# Substitutions in a minibinder against TcrA

The target was the transcriptional regulatory protein TcrA from Bacillota.

Target sequence: MEKPFHLQELEARIRSLTRRKFVQNDICLKCGEIKFDTIKREAYAKEEPVPLTRKENGILEYLLINIGRPVSQEELIEHVWDAAADSFSGAIRVHMSSLRKKLKAKLGYDPIQNKVGEGYKIREKSDR

Starting binder: HNPHYNEEYRYYIKKVEELLQMLKDLFKEIVEIKNPLFAINLLKEAIKIVKEMPYLDEKLLRMYEKELKKQEKIYKKMIAQ

Folding the sequences together gives this model.
Amino acid sequence: MEKPFHLQELEARIRSLTRRKFVQNDICLKCGEIKFDTIKREAYAKEEPVPLTRKENGILEYLLINIGRPVSQEELIEHVWDAAADSFSGAIRVHMSSLRKKLKAKLGYDPIQNKVGEGYKIREKSDR
Amino acid sequence: HNPHYNEEYRYYIKKVEELLQMLKDLFKEIVEIKNPLFAINLLKEAIKIVKEMPYLDEKLLRMYEKELKKQEKIYKKMIAQ
């Protein structure tokens, strides 16, 4: 691989960031039938409220701003488990399972994929 | 007396300066972002790139890091409600 100063790679990464700022810059985040109001901290599925905990809200919000790529457990922990939540170390799978169950109950399908070796990805509505 | 060495060096420097200018332009757009979590996500990735540049622009890095801390403070206040 010929990247002696990595300028070409750095340029591609900068251009990617510039394009990403247009993916979702709204106060209300959306993916298919899921909506999240970032100010009110409220989630909706098929226009119905989905009561979520703070951790579940944080996970959903982070997946919604990263539509189109898998997010690892490590990345979720780093961004959702801040210093104020240190008493819940290592519980990401429990919160993820609860989030997926609550969304599935409202949607009729699980909108969160576990990409083995890559992490979690929220998807737009799949075919029935 | 060897203009070829100067020409290759100046091309390399011009490219680095171009990338730094792109990062400065990106910063101006990021400060207009309304969603703090989205801004934080972009700021963290941009900071990694600034640190990986062949020449570290410390002023640009400080601008990015200051904005990151500002947005993290805003976001933590939002999620504490």
């Amino acid at each position: 691989m010929e990247k002696p100063f990595h300028l070409q790679e750095l340029e591609a990464r900068i251009r990617s960031l510039t394009r990403r700022k247009f993916v979702q810059n709204d106060i209300c985040l959306k993916c298919g039938e899921i909506k999240f109001d970032t100010i009110k901290r409220e989630a909706y599925a098929k226009e119905e409220p989905v009561p979520l905990t703070r951790k579940e809200n944080g996970i959903l919000e982070y997946l919604l701003i990263n539509i189109g790529r898998p997010v690892s457990q490590e990345e979720l922990i780093e961004h959702v488990w801040d210093a104020a939540a240190d008493s819940f170390s290592g519980a990401i799978r429990v919160h993820m399972s609860s989030l997926r169950k609550k969304l599935k109950a409202k949607l009729g399908y699980d909108p969160i994929q576990n990409k083995v070796g890559e992490g979690y990805k929220i998807r737009e509505k799949s075919d029935r | 007396h060897n203009p070829h060495y100067n020409e290759e060096y100046r091309y390399y420097i011009k490219k680095v300066e171009e990338l730094l200018q792109m990062l400065k332009d990106l910063f101006k757009e990021i400060v207009e972002i309304k969603n703090p979590l989205f801004a934080i996500n972009l700021l963290k990735e941009a900071i990694k790139i600034v640190k990986e540049m062949p020449y570290l622009d410390e002023k640009l890095l400080r601008m990015y890091e200051k904005e990151l801390k500002k947005q993290e403070k805003i976001y933590k206040k939002m999620i504490a409600q």

None of these binders was made or assayed; every structure and binding effect is a prediction.

## 1. Positions 19 and 44

Tyrosine in place of the binder's Leu19, with asparagine in place of Lys44, was predicted to weaken binding. Leu19 had rested against the target's Leu7, Glu11 and Ile14, while Lys44 had hydrogen-bonded to its His79. The variant could not be placed reliably, so crowding by the ring or lost reach at position 44 remained only possibilities.

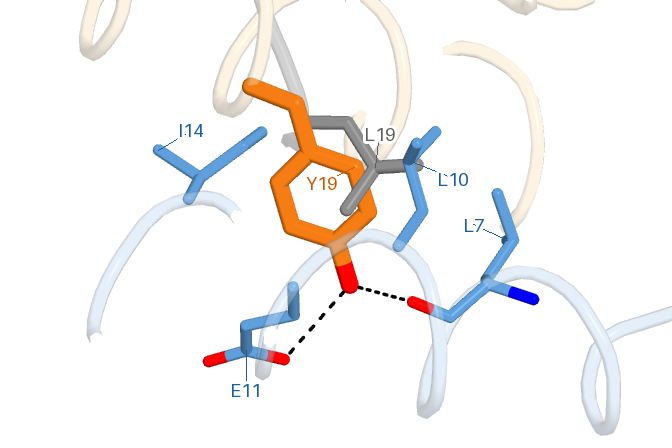
Tyrosine (orange) in place of Leu19 (gray), with target Leu7, Leu10, Glu11 and Ile14 (blue). Only one of the repeated predictions is pictured each time, with dashes for its possible hydrogen bonds; only those that persist from model to model count as bonds in the text.

## 2. Positions 15 and 45

With methionine in place of Lys15 and lysine in place of Glu45, computed binding went down. The original residues had formed salt bridges with the target's Glu11 and Arg20, respectively. Removing one charge and reversing the other plausibly spoiled that pairing, though no dependable structure emerged.

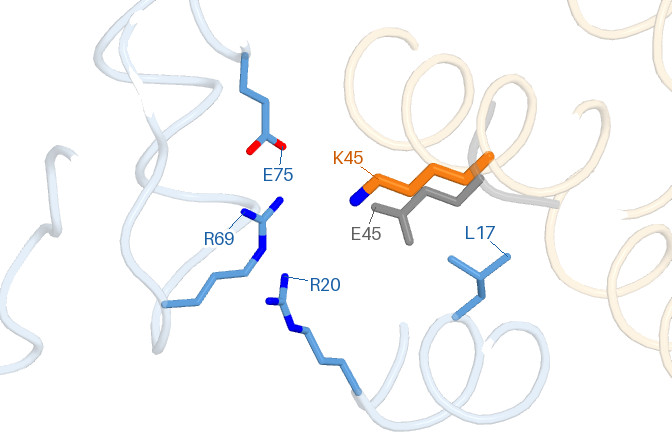
Lysine in place of Glu45, with target Leu17 and Arg20.

## 3. Positions 38 and 79

Tyrosine in place of Phe38, with aspartate in place of Ile79, left predicted affinity about the same. Phe38 had lain against the target's Arg20, Lys21, Gln24 and Asn25; tyrosine instead touched Ile65 and hydrogen-bonded to the Arg20 backbone. Asp79 gained a backbone hydrogen bond with target Arg54, but the binder's Asn41 lost its bond to Arg20. Gains and losses may have canceled.

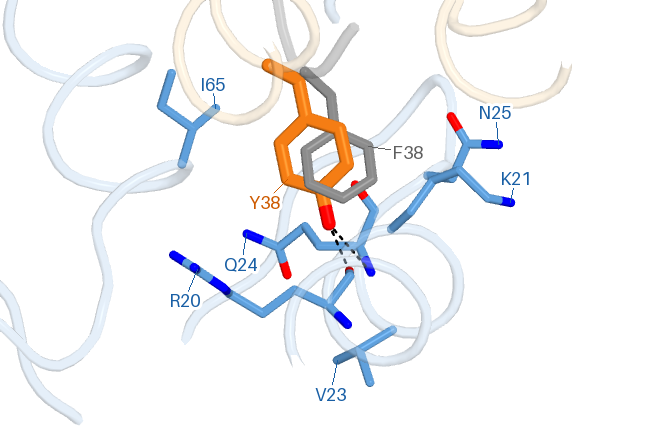
Tyrosine in place of Phe38, with target Arg20, Lys21, Gln24, Asn25 and Ile65.

## 4. Positions 19 and 33

Glutamine in place of Leu19 and tryptophan in place of Ile33 were together predicted to destabilize the complex. The binding mode became uncertain. A polar amide may have suited the target's Leu7 and Ile14 poorly, or tryptophan may have been too bulky where the binder's loop met target Asn25.

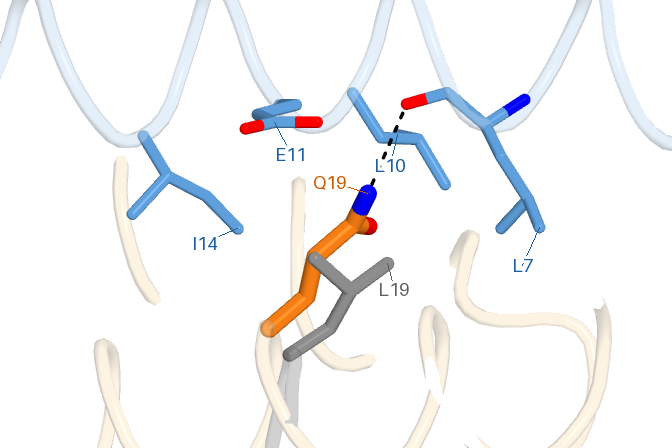
Glutamine in place of Leu19, with target Leu7, Leu10, Glu11 and Ile14.

## 5. Position 78

Leucine in place of Met78 increased predicted affinity and became part of the baseline, the best design so far. Methionine, on the binder's third helix, had only grazed the target's Thr38, Ile39 and Arg41. Leucine settled against Ile39, suggesting that a branched, less flexible side chain fitted better, although the binder's Ala80 lost a backbone hydrogen bond to Arg54.

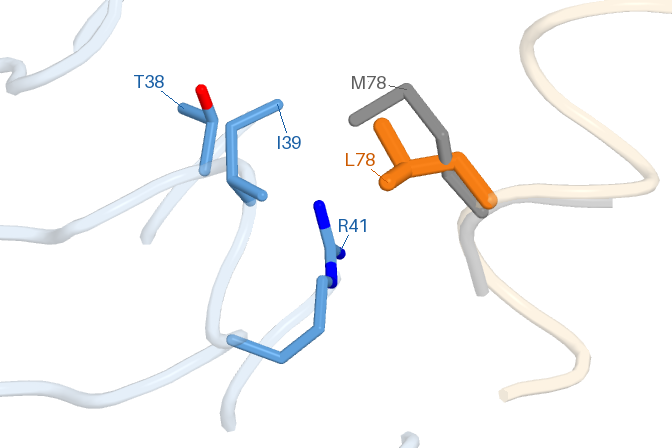
Leucine in place of Met78, with target Thr38, Ile39 and Arg41.

## 6. Position 38

Leucine in place of Phe38 was predicted to strengthen binding and was kept. On the second helix, phenylalanine had spread across the target's Arg20, Lys21, Gln24 and Ile65, whereas leucine touched Asn25 and Ile65. The smaller side chain perhaps retained the useful hydrophobic contact without pressing a ring against polar neighbors.

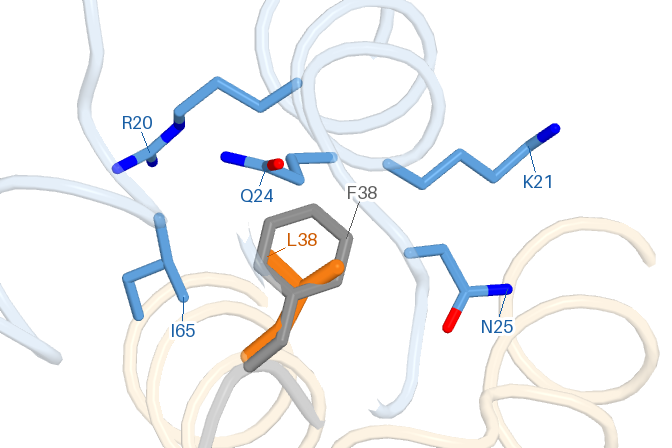
Leucine in place of Phe38, with target Arg20, Lys21, Gln24, Asn25 and Ile65.

## 7. Positions 15 and 38

Computed binding went down sharply with arginine in place of Lys15 and aspartate in place of Leu38. Arginine preserved the salt bridge to target Glu11 but left Leu7. Aspartate abandoned target Ile65 and Asn25 for Gln24, and the binder's nearby Lys34 and Asn41 lost hydrogen bonds. A charge at this hydrophobic contact was the likelier culprit, though it was not tried alone.

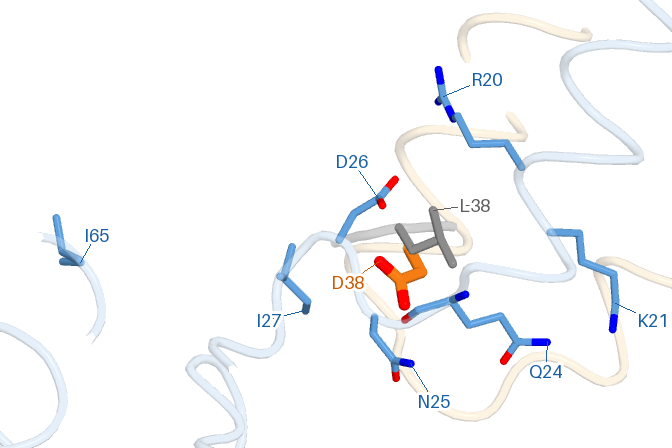
Aspartate in place of Leu38, with target Gln24, Asn25 and Ile65.

## 8. Positions 41 and 76

Serine in place of Asn41, with arginine in place of Lys76, was superior by the score, and both entered the baseline. Serine kept the hydrogen bonds to target Arg20 and Tyr62 and also nestled against Tyr62, while the binder's Lys44 gained a bond to the target's Glu78 backbone. Neither residue at position 76 made lasting contact here. A shorter polar side chain may have allowed closer approach, but the credit could not be divided.

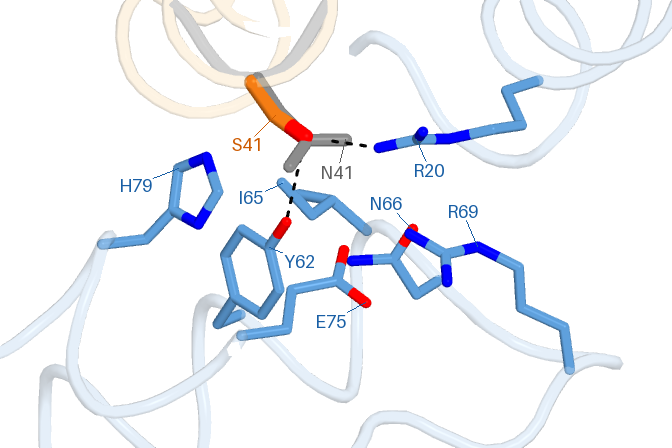
Serine in place of Asn41, with target Arg20, Tyr62 and Ile65.

## 9. Position 16

Isoleucine in place of Val16 made little difference to computed binding and was not adopted. Both side chains leaned from the first helix onto the target's Leu7, so the extra carbon apparently added nothing useful.

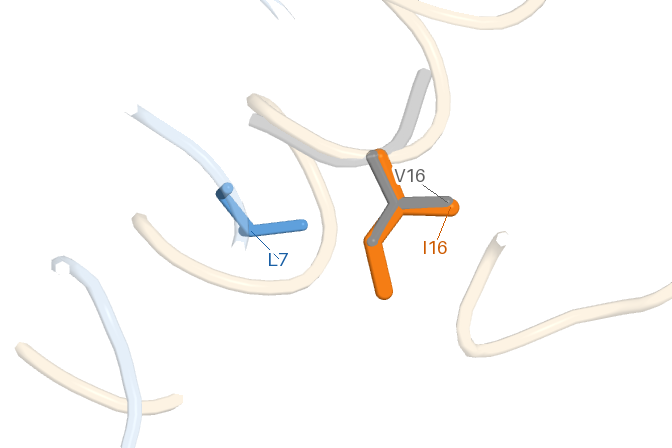
Isoleucine in place of Val16, with target Leu7.

## 10. Positions 32 and 78

Predicted affinity decreased with lysine in place of Glu32 and methionine in place of Leu78. Glutamate had merely brushed target Asn25, and lysine found no stable partner. Methionine traded leucine's contacts with target Ile39 and Arg41 for Thr38, consistent with the preference for leucine in step 5.

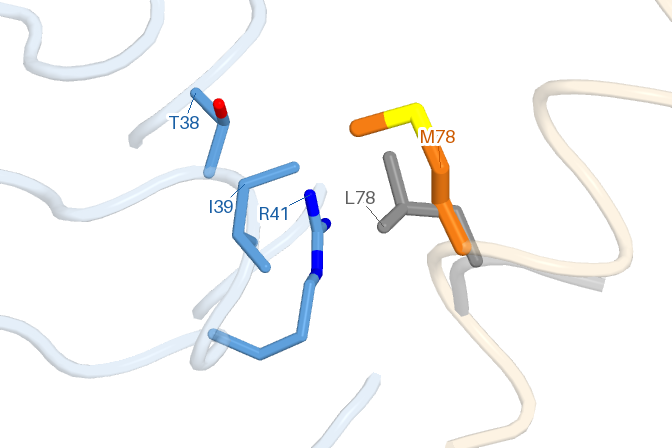
Methionine in place of Leu78, with target Thr38, Ile39 and Arg41.

## 11. Position 58

Isoleucine in place of Glu58 was roughly level by the score, and the baseline stood. Neither residue engaged the target, which probably explained why so different a side chain mattered so little.

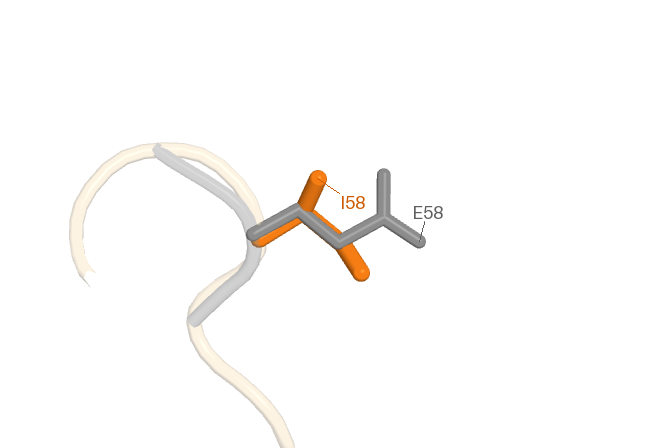
Isoleucine in place of Glu58, with no target residue near enough to draw.

## 12. Positions 17 and 72

Arginine in place of Glu17 and lysine in place of Glu72 were predicted to stabilize the complex, and both were carried forward. Position 17 stayed clear of the target. Lys72 formed a salt bridge with target Asp82, where glutamate had held no contact. The gain could have come from that bridge, from relief of repulsion, or from the binder's more positive overall charge.

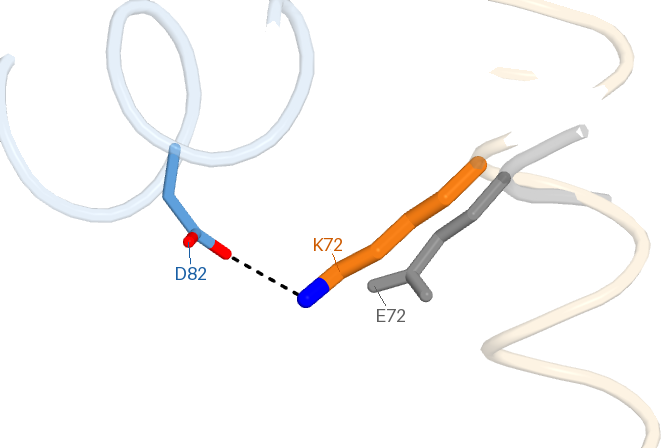
Lysine in place of Glu72, with target Asp82.

## 13. Positions 12 and 49

Methionine in place of Tyr12, with tryptophan in place of Ile49, was inferior by the score. Methionine largely gave up tyrosine's hold on target Leu7. Tryptophan kept isoleucine's contacts with target Arg13 and Ile14 and added Leu10 and Leu17, but the binder's Leu19 left Ile14 and Ser41 lost its bond to Arg20. The large ring may have wedged the helices apart.

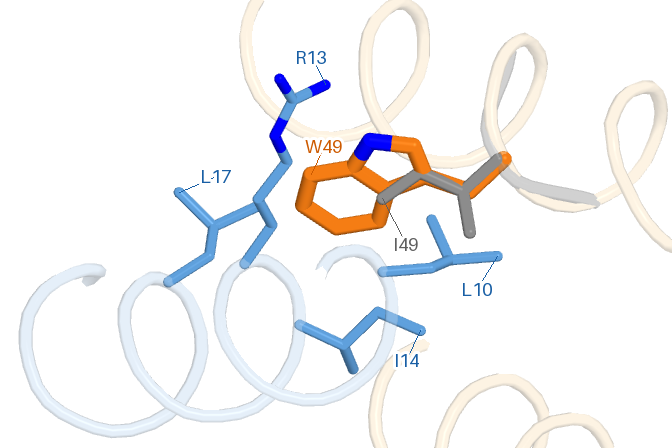
Tryptophan in place of Ile49, with target Leu10, Arg13, Ile14 and Leu17.

## 14. Position 22

Predicted affinity hardly moved with leucine in place of Met22, so methionine stayed. Both lay against the target's Ile14 and Arg15, suggesting that either medium-sized hydrophobic side chain sufficed.

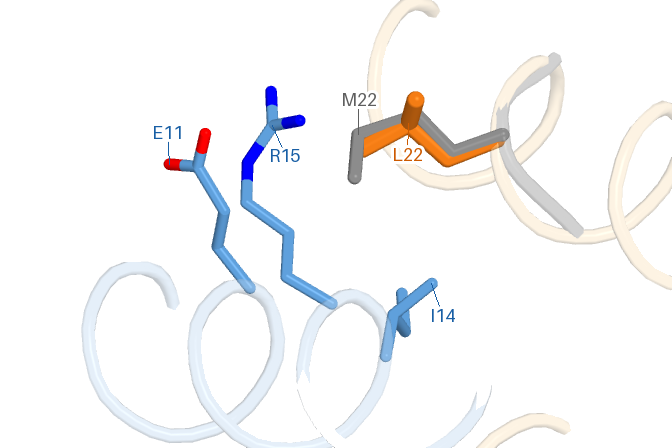
Leucine in place of Met22, with target Glu11, Ile14 and Arg15.

## 15. Position 42

Lysine in place of Leu42 was predicted to weaken binding severely, and no trustworthy arrangement of the complex remained. Leucine had sat against the target's Leu17, Arg20 and Lys21. Lysine presumably sacrificed hydrophobic packing while bringing a positive charge beside positively charged neighbors.

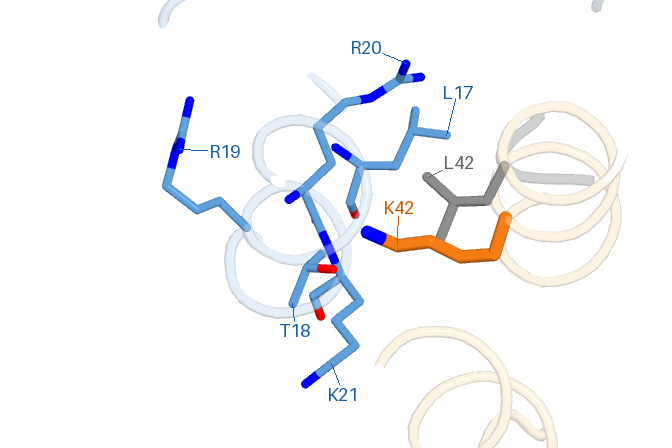
Lysine in place of Leu42, overlaid on the earlier pose, with target Leu17, Arg20 and Lys21.

## 16. Positions 38 and 72

With phenylalanine in place of Leu38 and glutamate in place of Lys72, computed binding went down steeply. The ring returned to target Arg20 and Lys21, the salt bridge to Asp82 vanished, and the binder's Ser41 lost its bond to Arg20. Both reversions may have contributed, in line with steps 6 and 12.

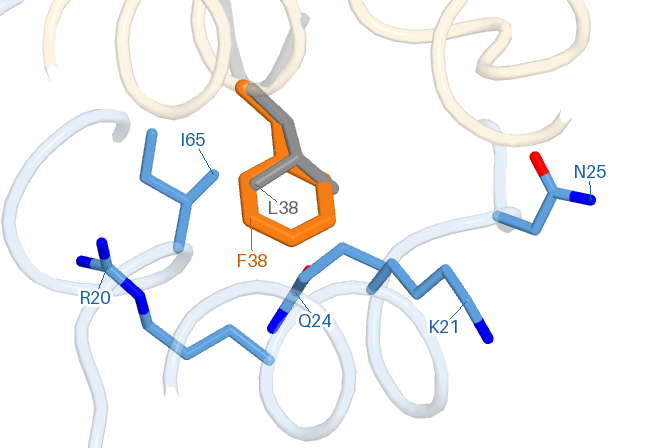
Phenylalanine in place of Leu38, with target Arg20, Lys21, Asn25 and Ile65.

## 17. Positions 12 and 75

Phenylalanine in place of Tyr12 and histidine in place of Tyr75 decreased predicted affinity. Phe12 still covered target Leu7. The shorter histidine lost tyrosine's hydrogen bond to target Glu61 and its contact with Ala83, making position 75 the more probable cause.

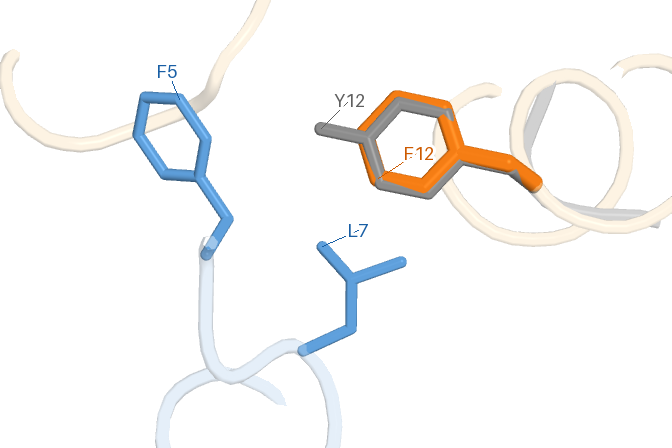
Phenylalanine in place of Tyr12, with target Phe5 and Leu7.

## 18. Positions 23 and 79

Tyrosine in place of Leu23, with tryptophan in place of Ile79, was predicted to destabilize the complex. Tyrosine still met target Ile14. Tryptophan kept the contacts with target Arg54 and Ala84 and extended to Lys55, Gly58, Val80 and Asp86, while the binder's Lys44 and Leu78 slipped off His79 and Arg41, respectively. The contacts did not clearly explain the decline.

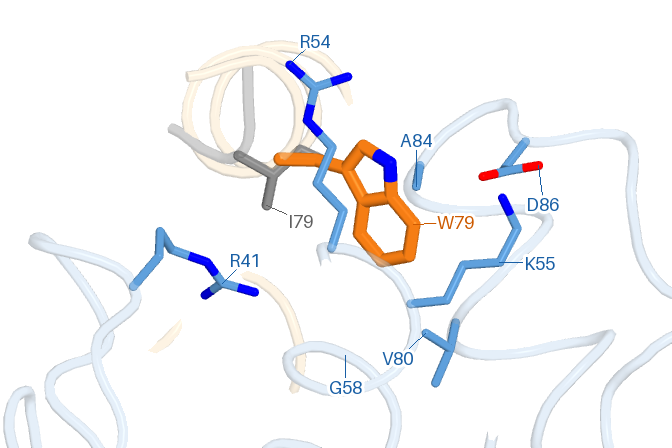
Tryptophan in place of Ile79, with target Arg54, Lys55, Gly58, Val80, Ala84 and Asp86.

## 19. Position 72

Methionine in place of Lys72 left computed binding essentially unchanged, and lysine was retained. Methionine only skimmed target Asp82 and Ala83, so the salt bridge appeared dispensable. Removing glutamate may have mattered more in step 12 than forming that bridge.

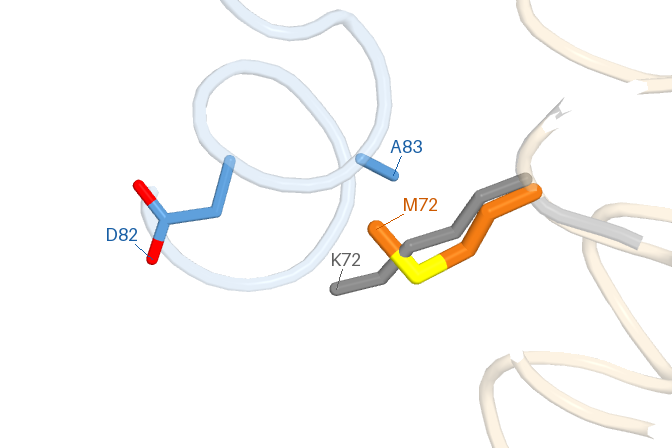
Methionine in place of Lys72, with target Asp82 and Ala83.

## What the predictions favor

The best design came from step 12 and was far superior to the start by the score, with a confidently modelled interface. It carried Arg17, Leu38, Ser41, Lys72, Arg76 and Leu78.

Final binder: HNPHYNEEYRYYIKKVRELLQMLKDLFKEIVEIKNPLLAISLLKEAIKIVKEMPYLDEKLLRMYEKELKKQKKIYRKLIAQ

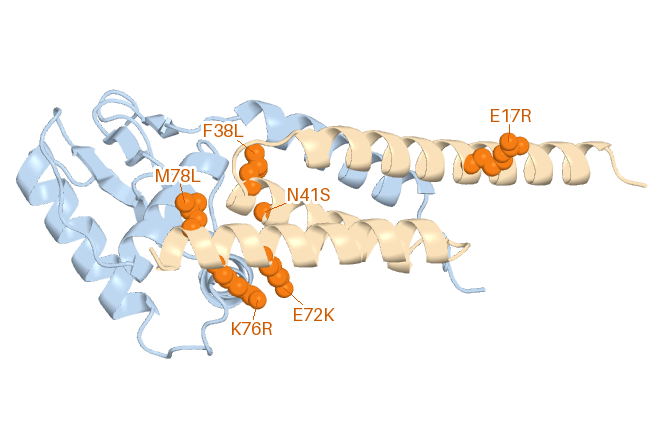
The final complex, with the target pale blue, the binder pale orange and side chains changed from the start as orange spheres.

The predictions favored a hydrophobic face, including binder Leu19, Met22, Leu23, Leu42 and Ile49, against the target helix bearing Leu7, Ile14 and Leu17. Single substitutions made the clearest case for leucine at binder positions 38, 42 and 78, facing target Ile65, Leu17 and Ile39, respectively. Positions 16 and 22 tolerated similar hydrophobic residues.

Paired substitutions gave more tentative support to the binder's polar residues: Ser41 beside target Arg20 and Tyr62, Tyr75 reaching Glu61, and Lys15 opposite Glu11. Binder position 72, near target Asp82, accepted a positive or neutral side chain.

The predictions argued against lysine at binder position 42 and, less directly, against acids at 38 and 72 or lysine at 45. Variants with larger aromatic rings at 19, 23, 33, 49 or 79 all fared worse, though each carried another substitution. Touching more of the target did not by itself raise predicted affinity.